Designing a nanobody against a Legionella DUF1840 domain-containing protein

Target sequence: MLVTFRCDVYPDITMLDDVAIPLLKIMGHSGSVPGAIIAKDVPAALTRLKSAFKQENNSAELTISNPQSEEEDEDVSLETHAFPLIELFSCAAKEKCNILWDKGTKVPF

Starting nanobody sequence: EVQLVESGGGLVQAGGSLRLSCAASGFTASNYIETWYRQAPGKEREWVAAINKDGKLRYADSVKGRFTISRDNSKNTVYLQMNSLKPEDTAVYYCNVIDILAPGLYLHYWGQGTQVTVSS

Predicted structure:
Amino acid sequence: MLVTFRCDVYPDITMLDDVAIPLLKIMGHSGSVPGAIIAKDVPAALTRLKSAFKQENNSAELTISNPQSEEEDEDVSLETHAFPLIELFSCAAKEKCNILWDKGTKVPF
Amino acid sequence: EVQLVESGGGLVQAGGSLRLSCAASGFTASNYIETWYRQAPGKEREWVAAINKDGKLRYADSVKGRFTISRDNSKNTVYLQMNSLKPEDTAVYYCNVIDILAPGLYLHYWGQGTQVTVSS
């Protein structure tokens, strides 16, 4: 099943539900489809999403405590899908827009 | 940064023809689909036609044989030639580019739309 995320200030993002639902849960949402996050709650959701992936990009000088690397492939795939979603949430937080998602339509081809 | 601008809409009598254009700028994807959608008042937006990066074409059943999608890469422009127009073709027509970031991961850019009205 495809899930499409929308806000007024960013292009729509479509991804598979086996990626979309875990990302929603990382942001503190139930993972229900369809759903919405209202503008006032978007900054908190964005913070949770960024924090989940922050350690791999920025924390080299501060992180010493637990160098565990047992499950690298799933984290990398989820992180790759998270990047455009972080951009959408960042724009929505800045412009104070709601974010909505629902079942996506099939892409031609 | 990516901008899609539709033009060529207007009022036409049934049986007539229009050619829509979609000029793209700021778009640099290597794997993409260029599409037209339409939305009539009170209806959901529906897919009309598509052309992929390799030039393969697809059409909705309701427009096959009447509509032709084409692309001019030298102008970064996609066209929708609409022939034998019917009143039920009345809608706002939207240009849409789908950037395929990865399998199952898509980014959709939308134009503002151009009105097509077909009078009987």
């Amino acid at each position: 099943m495809l899930v499409t995320f929308r806000c007024d200030v960013y292009p729509d993002i479509t991804m598979l539900d086996d990626v979309a639902i875990p990302l929603l849960k990382i942001m503190g949402h139930s993972g229900s489809v369809p759903g919405a996050i209202i503008a006032k709650d978007v900054p908190a959701a964005l913070t949770r999403l960024k924090s989940a992936f922050k350690q791999e990009n920025n924390s080299a000088e501060l992180t010493i405590s637990n160098p565990q690397s047992e499950e690298e492939d799933e984290d990398v795939s989820l992180e790759t899908h998270a990047f455009p979603l972080i951009e959408l949430f960042s724009c929505a937080a800045k412009e104070k827009c709601n974010i909505l998602w629902d079942k996506g339509t099939k892409v031609p081809f | 940064e990516v901008q899609l601008v539709e033009s060529g809409g207007g009022l036409v009598q049934a049986g007539g023809s229009l050619r829509l254009s979609c000029a793209a700028s700021g778009f640099t994807a290597s794997n993409y689909i260029e599409t037209w959608y339409r939305q009539a008042p009170g209806k959901e937006r529906e897919w009309v036609a598509a052309i992929n990066k390799d030039g393969k074409l697809r059409y909705a059943d309701s427009v096959k044989g009447r509509f032709t999608i084409s692309r001019d890469n030298s102008k970064n422009t996609v066209y929708l030639q609409m022939n034998s127009l019917k009143p039920e073709d009345t809608a706002v027509y939207y240009c849409n580019v789908i950037d395929i970031l990865a399998p199952g991961l898509y980014l959709h850019y939308w134009g503002q739309g151009t009105q097509v009205t077909v009078s009987s």

The site on this Legionella protein has three parts. One is a strand, Asp12 to Leu16, with Pro11 just before it. The nanobody's CDR3 lies along this strand, with backbone hydrogen bonds from binder Tyr106 to target Thr14 and from binder His108 to target Asp12. The second is a helical patch around target His81 and Pro84, also reached by CDR3. The third is the target's tail, ending in Val107, Pro108 and Phe109, which rests against CDR1, CDR2, CDR3 and the framework. Residues are numbered sequentially along each chain, not by an antibody scheme.

Every structure and outcome here is computed rather than measured, so each statement about binding is a prediction from a modeled interface. All changes are made in the binder, and each design is compared with its parent, the best design up to that point.

Design 1. Ser30→Asp with Leu57→Ile is predicted to make no difference to binding. Position 30, in CDR1, has no lasting contact with the target as either residue. Position 57, in CDR2, only grazes target Phe109, whether leucine or its isomer. Both seem too peripheral for these changes to matter, and the starting sequence remains the parent.

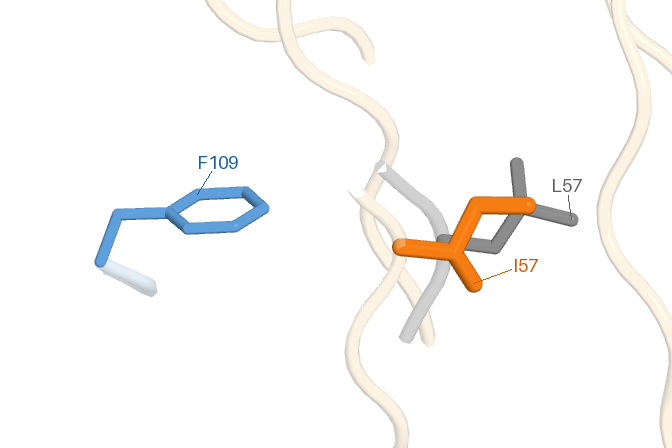
Leu57→Ile near target Phe109, with the old side chain gray, the new one orange and target residues blue, as in all the close-ups. Only one of the repeated predictions is pictured each time, with dashes for its possible hydrogen bonds; the text counts only contacts that most of the models share.

Design 2. Tyr106→Gln with Tyr109→Met is predicted to make the binder far less sticky toward the target. In the parent's CDR3, Tyr106 pairs its backbone with target Thr14 and lies against Thr14 and Val107, while Tyr109 covers target Pro11. With both rings replaced by flexible chains, the model finds no reliable way to seat the binder. Lost aromatic packing is a plausible cause, though the two changes cannot be separated. Neither is kept.

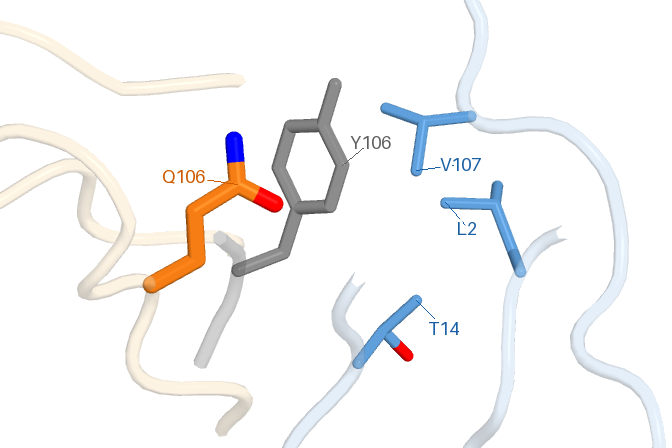
Tyr106→Gln, laid onto the parent's pose, with target Leu2, Thr14 and Val107.

Design 3. Leu105→Ser brings no predicted difference in complex formation. The CDR3 leucine bridges target Met15 on the strand and His81 and Pro84 on the helical patch. Serine gives up that packing but forms a hydrogen bond to His81. Elsewhere, binder Thr35 and Ile98 gain contact with target Pro108, and binder His108 stops pressing against target Asp12. The gains and losses appear to cancel, and the parent stays.

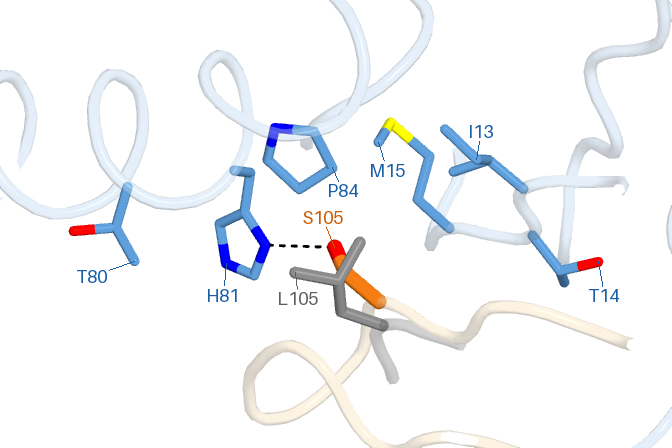
Leu105→Ser among target Ile13, Thr14, Met15, Thr80, His81 and Pro84.

Design 4. Arg58→Pro with Tyr106→Ser is expected to give a much poorer binder than the parent. Arg58, in CDR2, lies against target Phe109, and Tyr106 spans target Thr14 and Val107. No dependable complex emerges without them. Proline lacks a backbone NH and can distort a strand, while serine is too small to stand in for a tyrosine ring. Either could be responsible, although this is the second large loss involving Tyr106. Both changes are dropped.

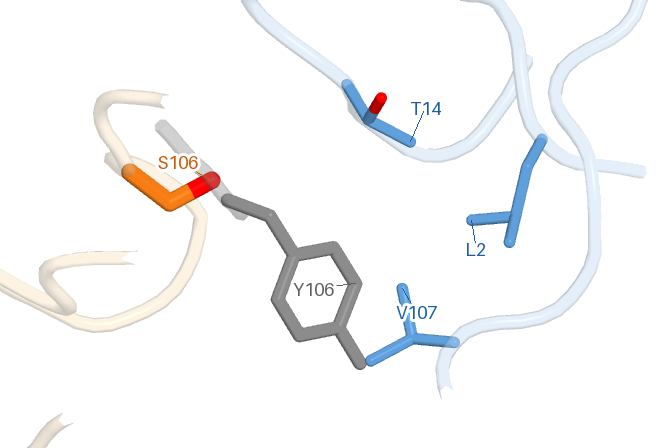
Tyr106→Ser, laid onto the parent's pose, with target Leu2, Thr14 and Val107.

Design 5. Leu105→Asn with Leu107→Val is predicted to impair binding severely. Of the leucine's partners, Asn105 keeps target His81 and loses Met15 and Pro84. Val107 still touches target Pro11 and Ile13. As in design 3, binder Thr35 gains target Pro108 and binder His108 loses its packing against target Asp12. Asparagine lacks the hydrogen bond that serine made, and valine may fill its place less well, but the contacts do not fully explain so large a loss. The parent is unchanged.

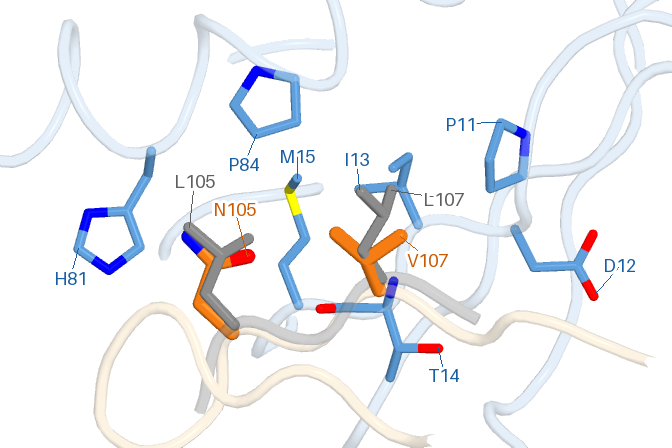
Leu105→Asn and Leu107→Val, with target Pro11 through Met15, His81 and Pro84.

Design 6. Ile33→Leu with Gly104→Tyr is predicted to make the binder stickier toward the target. In CDR1, Ile33 touches target Phe109, and leucine reaches both Pro108 and Phe109. In CDR3, Gly104 has no side chain and merely brushes target Leu2, Thr14, Met15 and Leu16, whereas tyrosine settles against Leu16. Each change adds nonpolar contact, so either or both may account for the gain. This design becomes the parent.

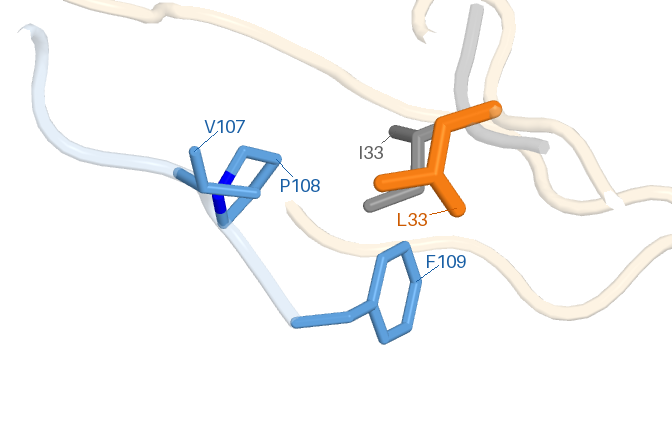
Ile33→Leu beside target Val107, Pro108 and Phe109.

Design 7. Arg58→Tyr causes a large predicted loss in complex formation. The parent's arginine lies along target Phe109, and with tyrosine there the binder has no trustworthy placement. An aromatic ring might seem a natural partner for phenylalanine, but it may be too broad and rigid for a space occupied by a slender, flexible chain. The change is discarded.

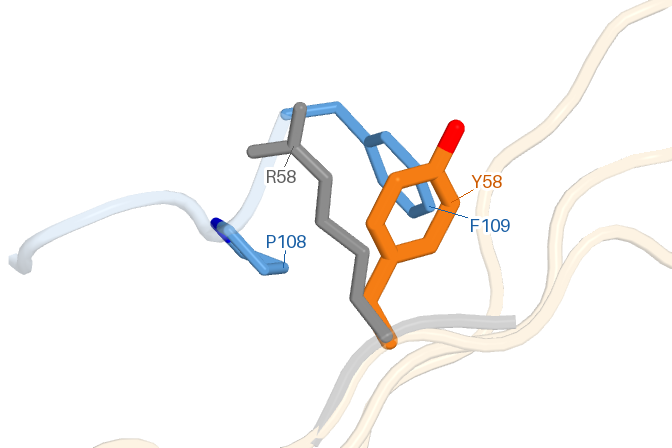
Arg58→Tyr, laid onto the parent's pose, with target Pro108 and Phe109.

Design 8. Lys56→Arg is expected to leave the binder on par with the parent. Both side chains are long and positively charged, and both rest against target Phe109 from CDR2. The guanidinium group seems to add nothing useful, so Lys56 stays.

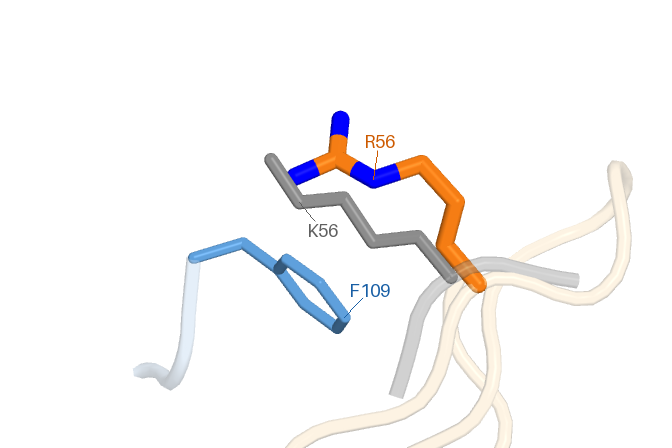
Lys56→Arg next to target Phe109.

Design 9. Leu105→His with His108→Arg is predicted to weaken binding greatly. The binder adopts a different pose, in which His105 holds none of the leucine's contacts with target Met15, His81 and Pro84. The parent's His108 pairs its backbone with target Asp12 and lies against Asp12 and Thr105, but Arg108 shows only a hydrogen bond to target Thr14. CDR3 appears to have lost its register along the strand, through either change or both. Neither is carried forward.

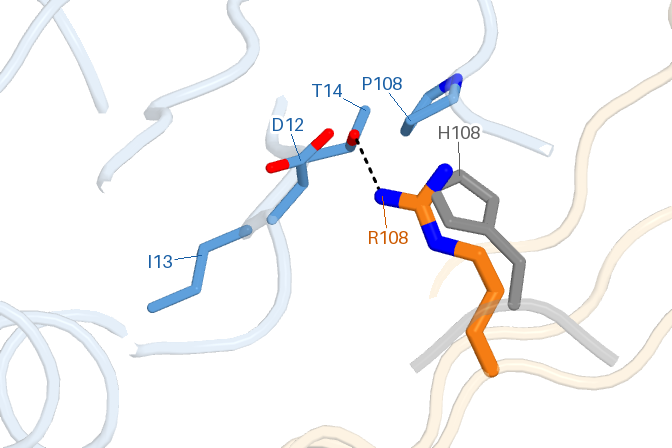
His108→Arg, with the parent laid onto the new pose, near target Asp12, Ile13, Thr14 and Pro108.

Design 10. Leu33→Lys is expected to make the binder far less sticky toward the target. Leucine sits against target Pro108 and Phe109, and with lysine the model settles on no convincing complex. These nonpolar partners offer little compensation for burying a charged amino group, which is the likely difficulty. The parent keeps Leu33.

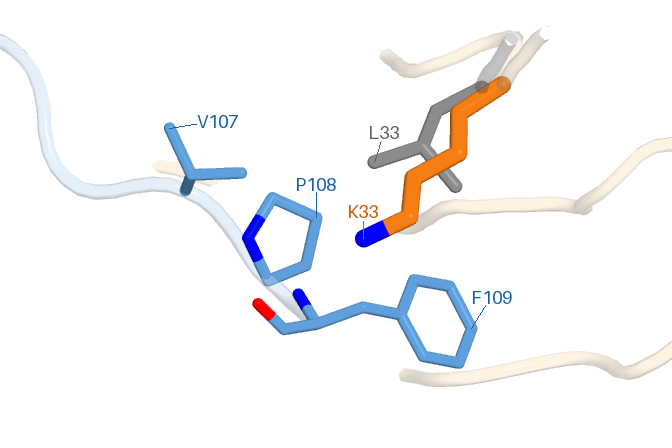
Leu33→Lys, laid onto the parent's pose, with target Val107, Pro108 and Phe109.

Design 11. Tyr104→Phe with Tyr109→Phe yields neither a gain nor a loss in predicted complex formation. Each change removes a hydroxyl group and keeps the ring. Binder position 104 still meets target Leu16, and binder position 109 still covers target Pro11. The hydroxyls therefore seem dispensable, and the parent stands.

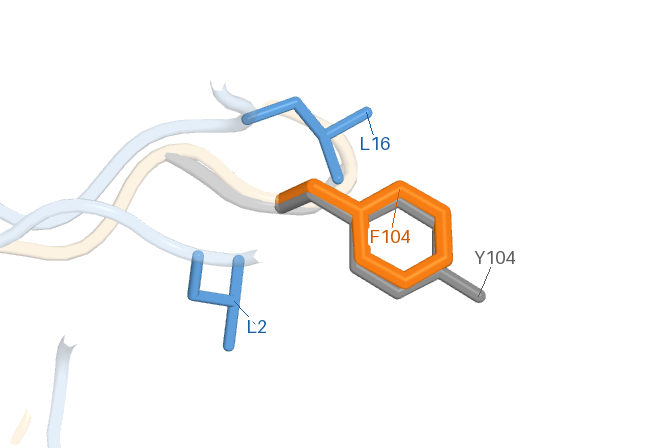
Tyr104→Phe with target Leu2 and Leu16.

Design 12. Ile98→Leu with Tyr109→Val is expected to produce a much poorer binder than the parent. Ile98, in CDR3, makes only glancing contact with target Val107 and Pro108, while Tyr109 covers target Pro11. The changed binder cannot be placed with confidence. Loss of the ring at 109 would fit designs 2 and 11, but an effect of Leu98 on the loop's shape cannot be excluded. Both changes are dropped.

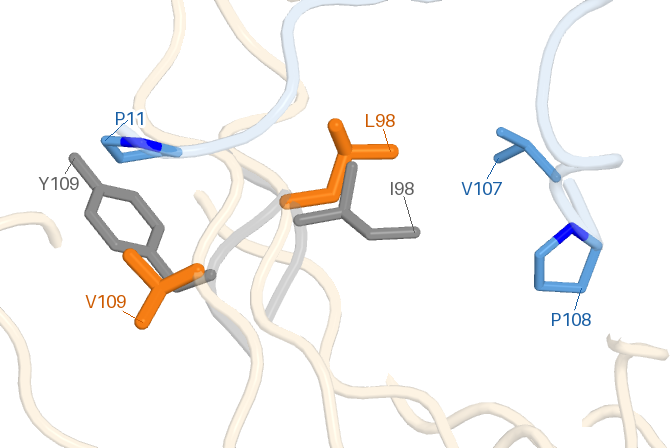
Ile98→Leu and Tyr109→Val, laid onto the parent's pose, with target Pro11, Val107 and Pro108.

Design 13. Arg58→Glu with Tyr104→Ile is predicted to improve binding. Glutamate keeps the arginine's contact with target Phe109 and adds a hydrogen bond to that residue's backbone. Isoleucine keeps the contact with target Leu16, which suggests that nonpolar bulk suffices there without a ring. Binder Leu105 also gains target Thr80 and binder Leu107 gains target Tyr10, while binder Tyr37 loses target Thr105. The new hydrogen bond and a better seated CDR3 may both contribute, and neither change can be credited alone. This design becomes the parent.

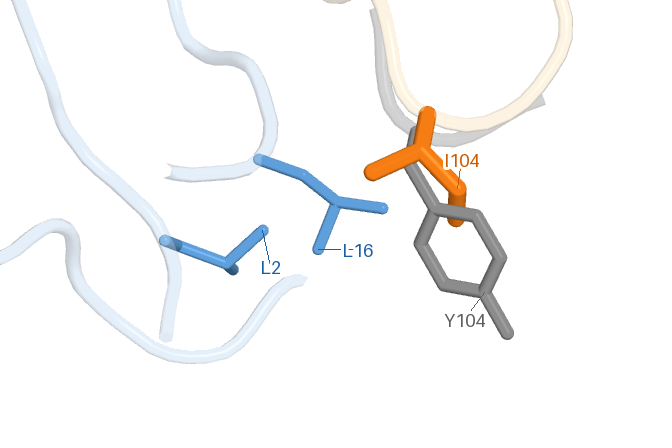
Tyr104→Ile with target Leu2 and Leu16.

Design 14. Leu33→Trp is predicted to make the binder stickier toward the target. Leucine touches target Pro108 and Phe109, whereas tryptophan engages only Phe109, and the contacts around the tail rearrange. Binder Ala50, Asn52 and Lys56 release Phe109, binder Trp47 and Ile98 gain target Val107, and binder Tyr37 regains target Thr105. The broad indole ring plausibly takes over the holding of Phe109 and lets the rest of the tail lie closer to the framework. This design becomes the parent.

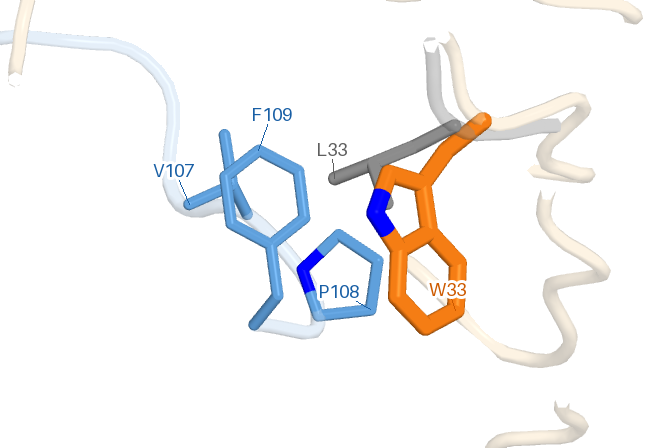
Leu33→Trp beside target Val107, Pro108 and Phe109.

Design 15. His108→Met makes no appreciable difference to predicted complex formation. Methionine loses the histidine's hydrogen bond to target Thr14 and its packing against Asp12, but keeps the backbone bond to Asp12 and the contact with target Thr105. Together with design 9, this suggests that the backbone pairing matters more than the imidazole ring. His108 is retained.

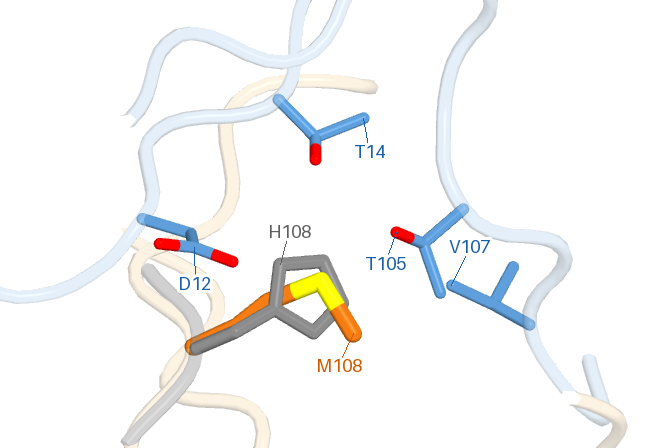
His108→Met among target Asp12, Thr14, Thr105 and Val107.

Design 16. Tyr109→Asp is expected to give a far poorer binder than the parent. The ring over target Pro11 is gone, and no credible complex is found. Aspartate offers little nonpolar surface and would bring a negative charge near target Asp8 and Asp12. This single change supports the inference from designs 2, 11 and 12 that binder position 109 needs an aromatic ring. It is not kept.

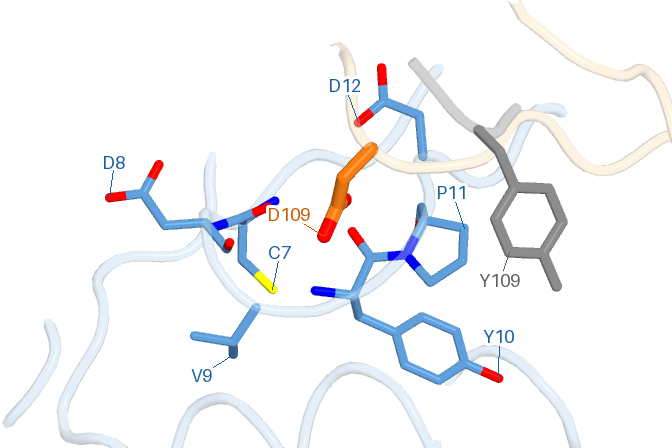
Tyr109→Asp, laid onto the parent's pose, with target Cys7 through Asp12.

The best design overall is design 14, which differs from the start by Ile33→Trp, Arg58→Glu and Gly104→Ile. It is predicted to bind far better than the starting nanobody, and its interface is modeled with confidence.

Final sequence: EVQLVESGGGLVQAGGSLRLSCAASGFTASNYWETWYRQAPGKEREWVAAINKDGKLEYADSVKGRFTISRDNSKNTVYLQMNSLKPEDTAVYYCNVIDILAPILYLHYWGQGTQVTVSS

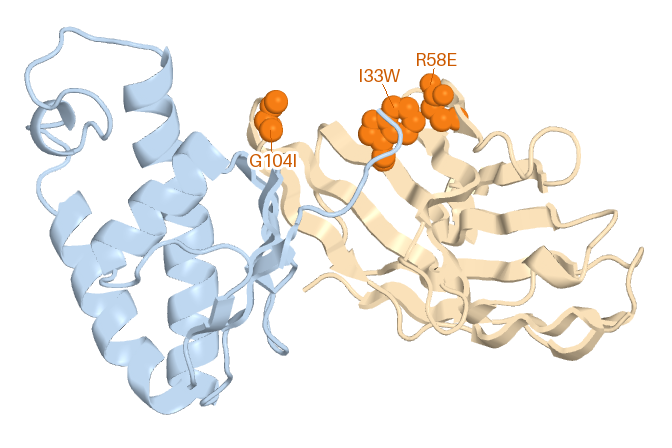
The final complex, with the target pale blue, the binder pale orange and the side chains that differ from the start as orange spheres.

Along the target's strand, the predictions favor a CDR3 whose backbone pairs with Asp12 and Thr14 through binder positions 108 and 106. Position 108 accepts histidine or methionine. Position 109 appears to need tyrosine or phenylalanine over target Pro11. Tyr106 and Leu107 are best preserved, although their replacements were tried only alongside other changes. Position 104 suits a nonpolar side chain against target Leu16. At the helical patch, Leu105 reaches target Thr80, His81 and Pro84, and serine is the only substitute seen to be tolerated.

At the target's tail, the predictions favor a large hydrophobic residue at binder position 33 against Phe109, with tryptophan the best of those tried. Binder Tyr37, Trp47 and Ile98 support the rest of the tail. Position 58 suits a flexible chain such as glutamate, which in the final model lies against target Pro108; its hydrogen bond from design 13 is not evident there and may be inessential.

The clearest things to avoid in the binder are lysine at 33, tyrosine at 58 and aspartate at 109, each of which causes a large predicted loss by itself. Proline at 58, asparagine or histidine at 105, arginine at 108 and other nonaromatic residues at 109 are suspect on the weaker evidence of paired changes.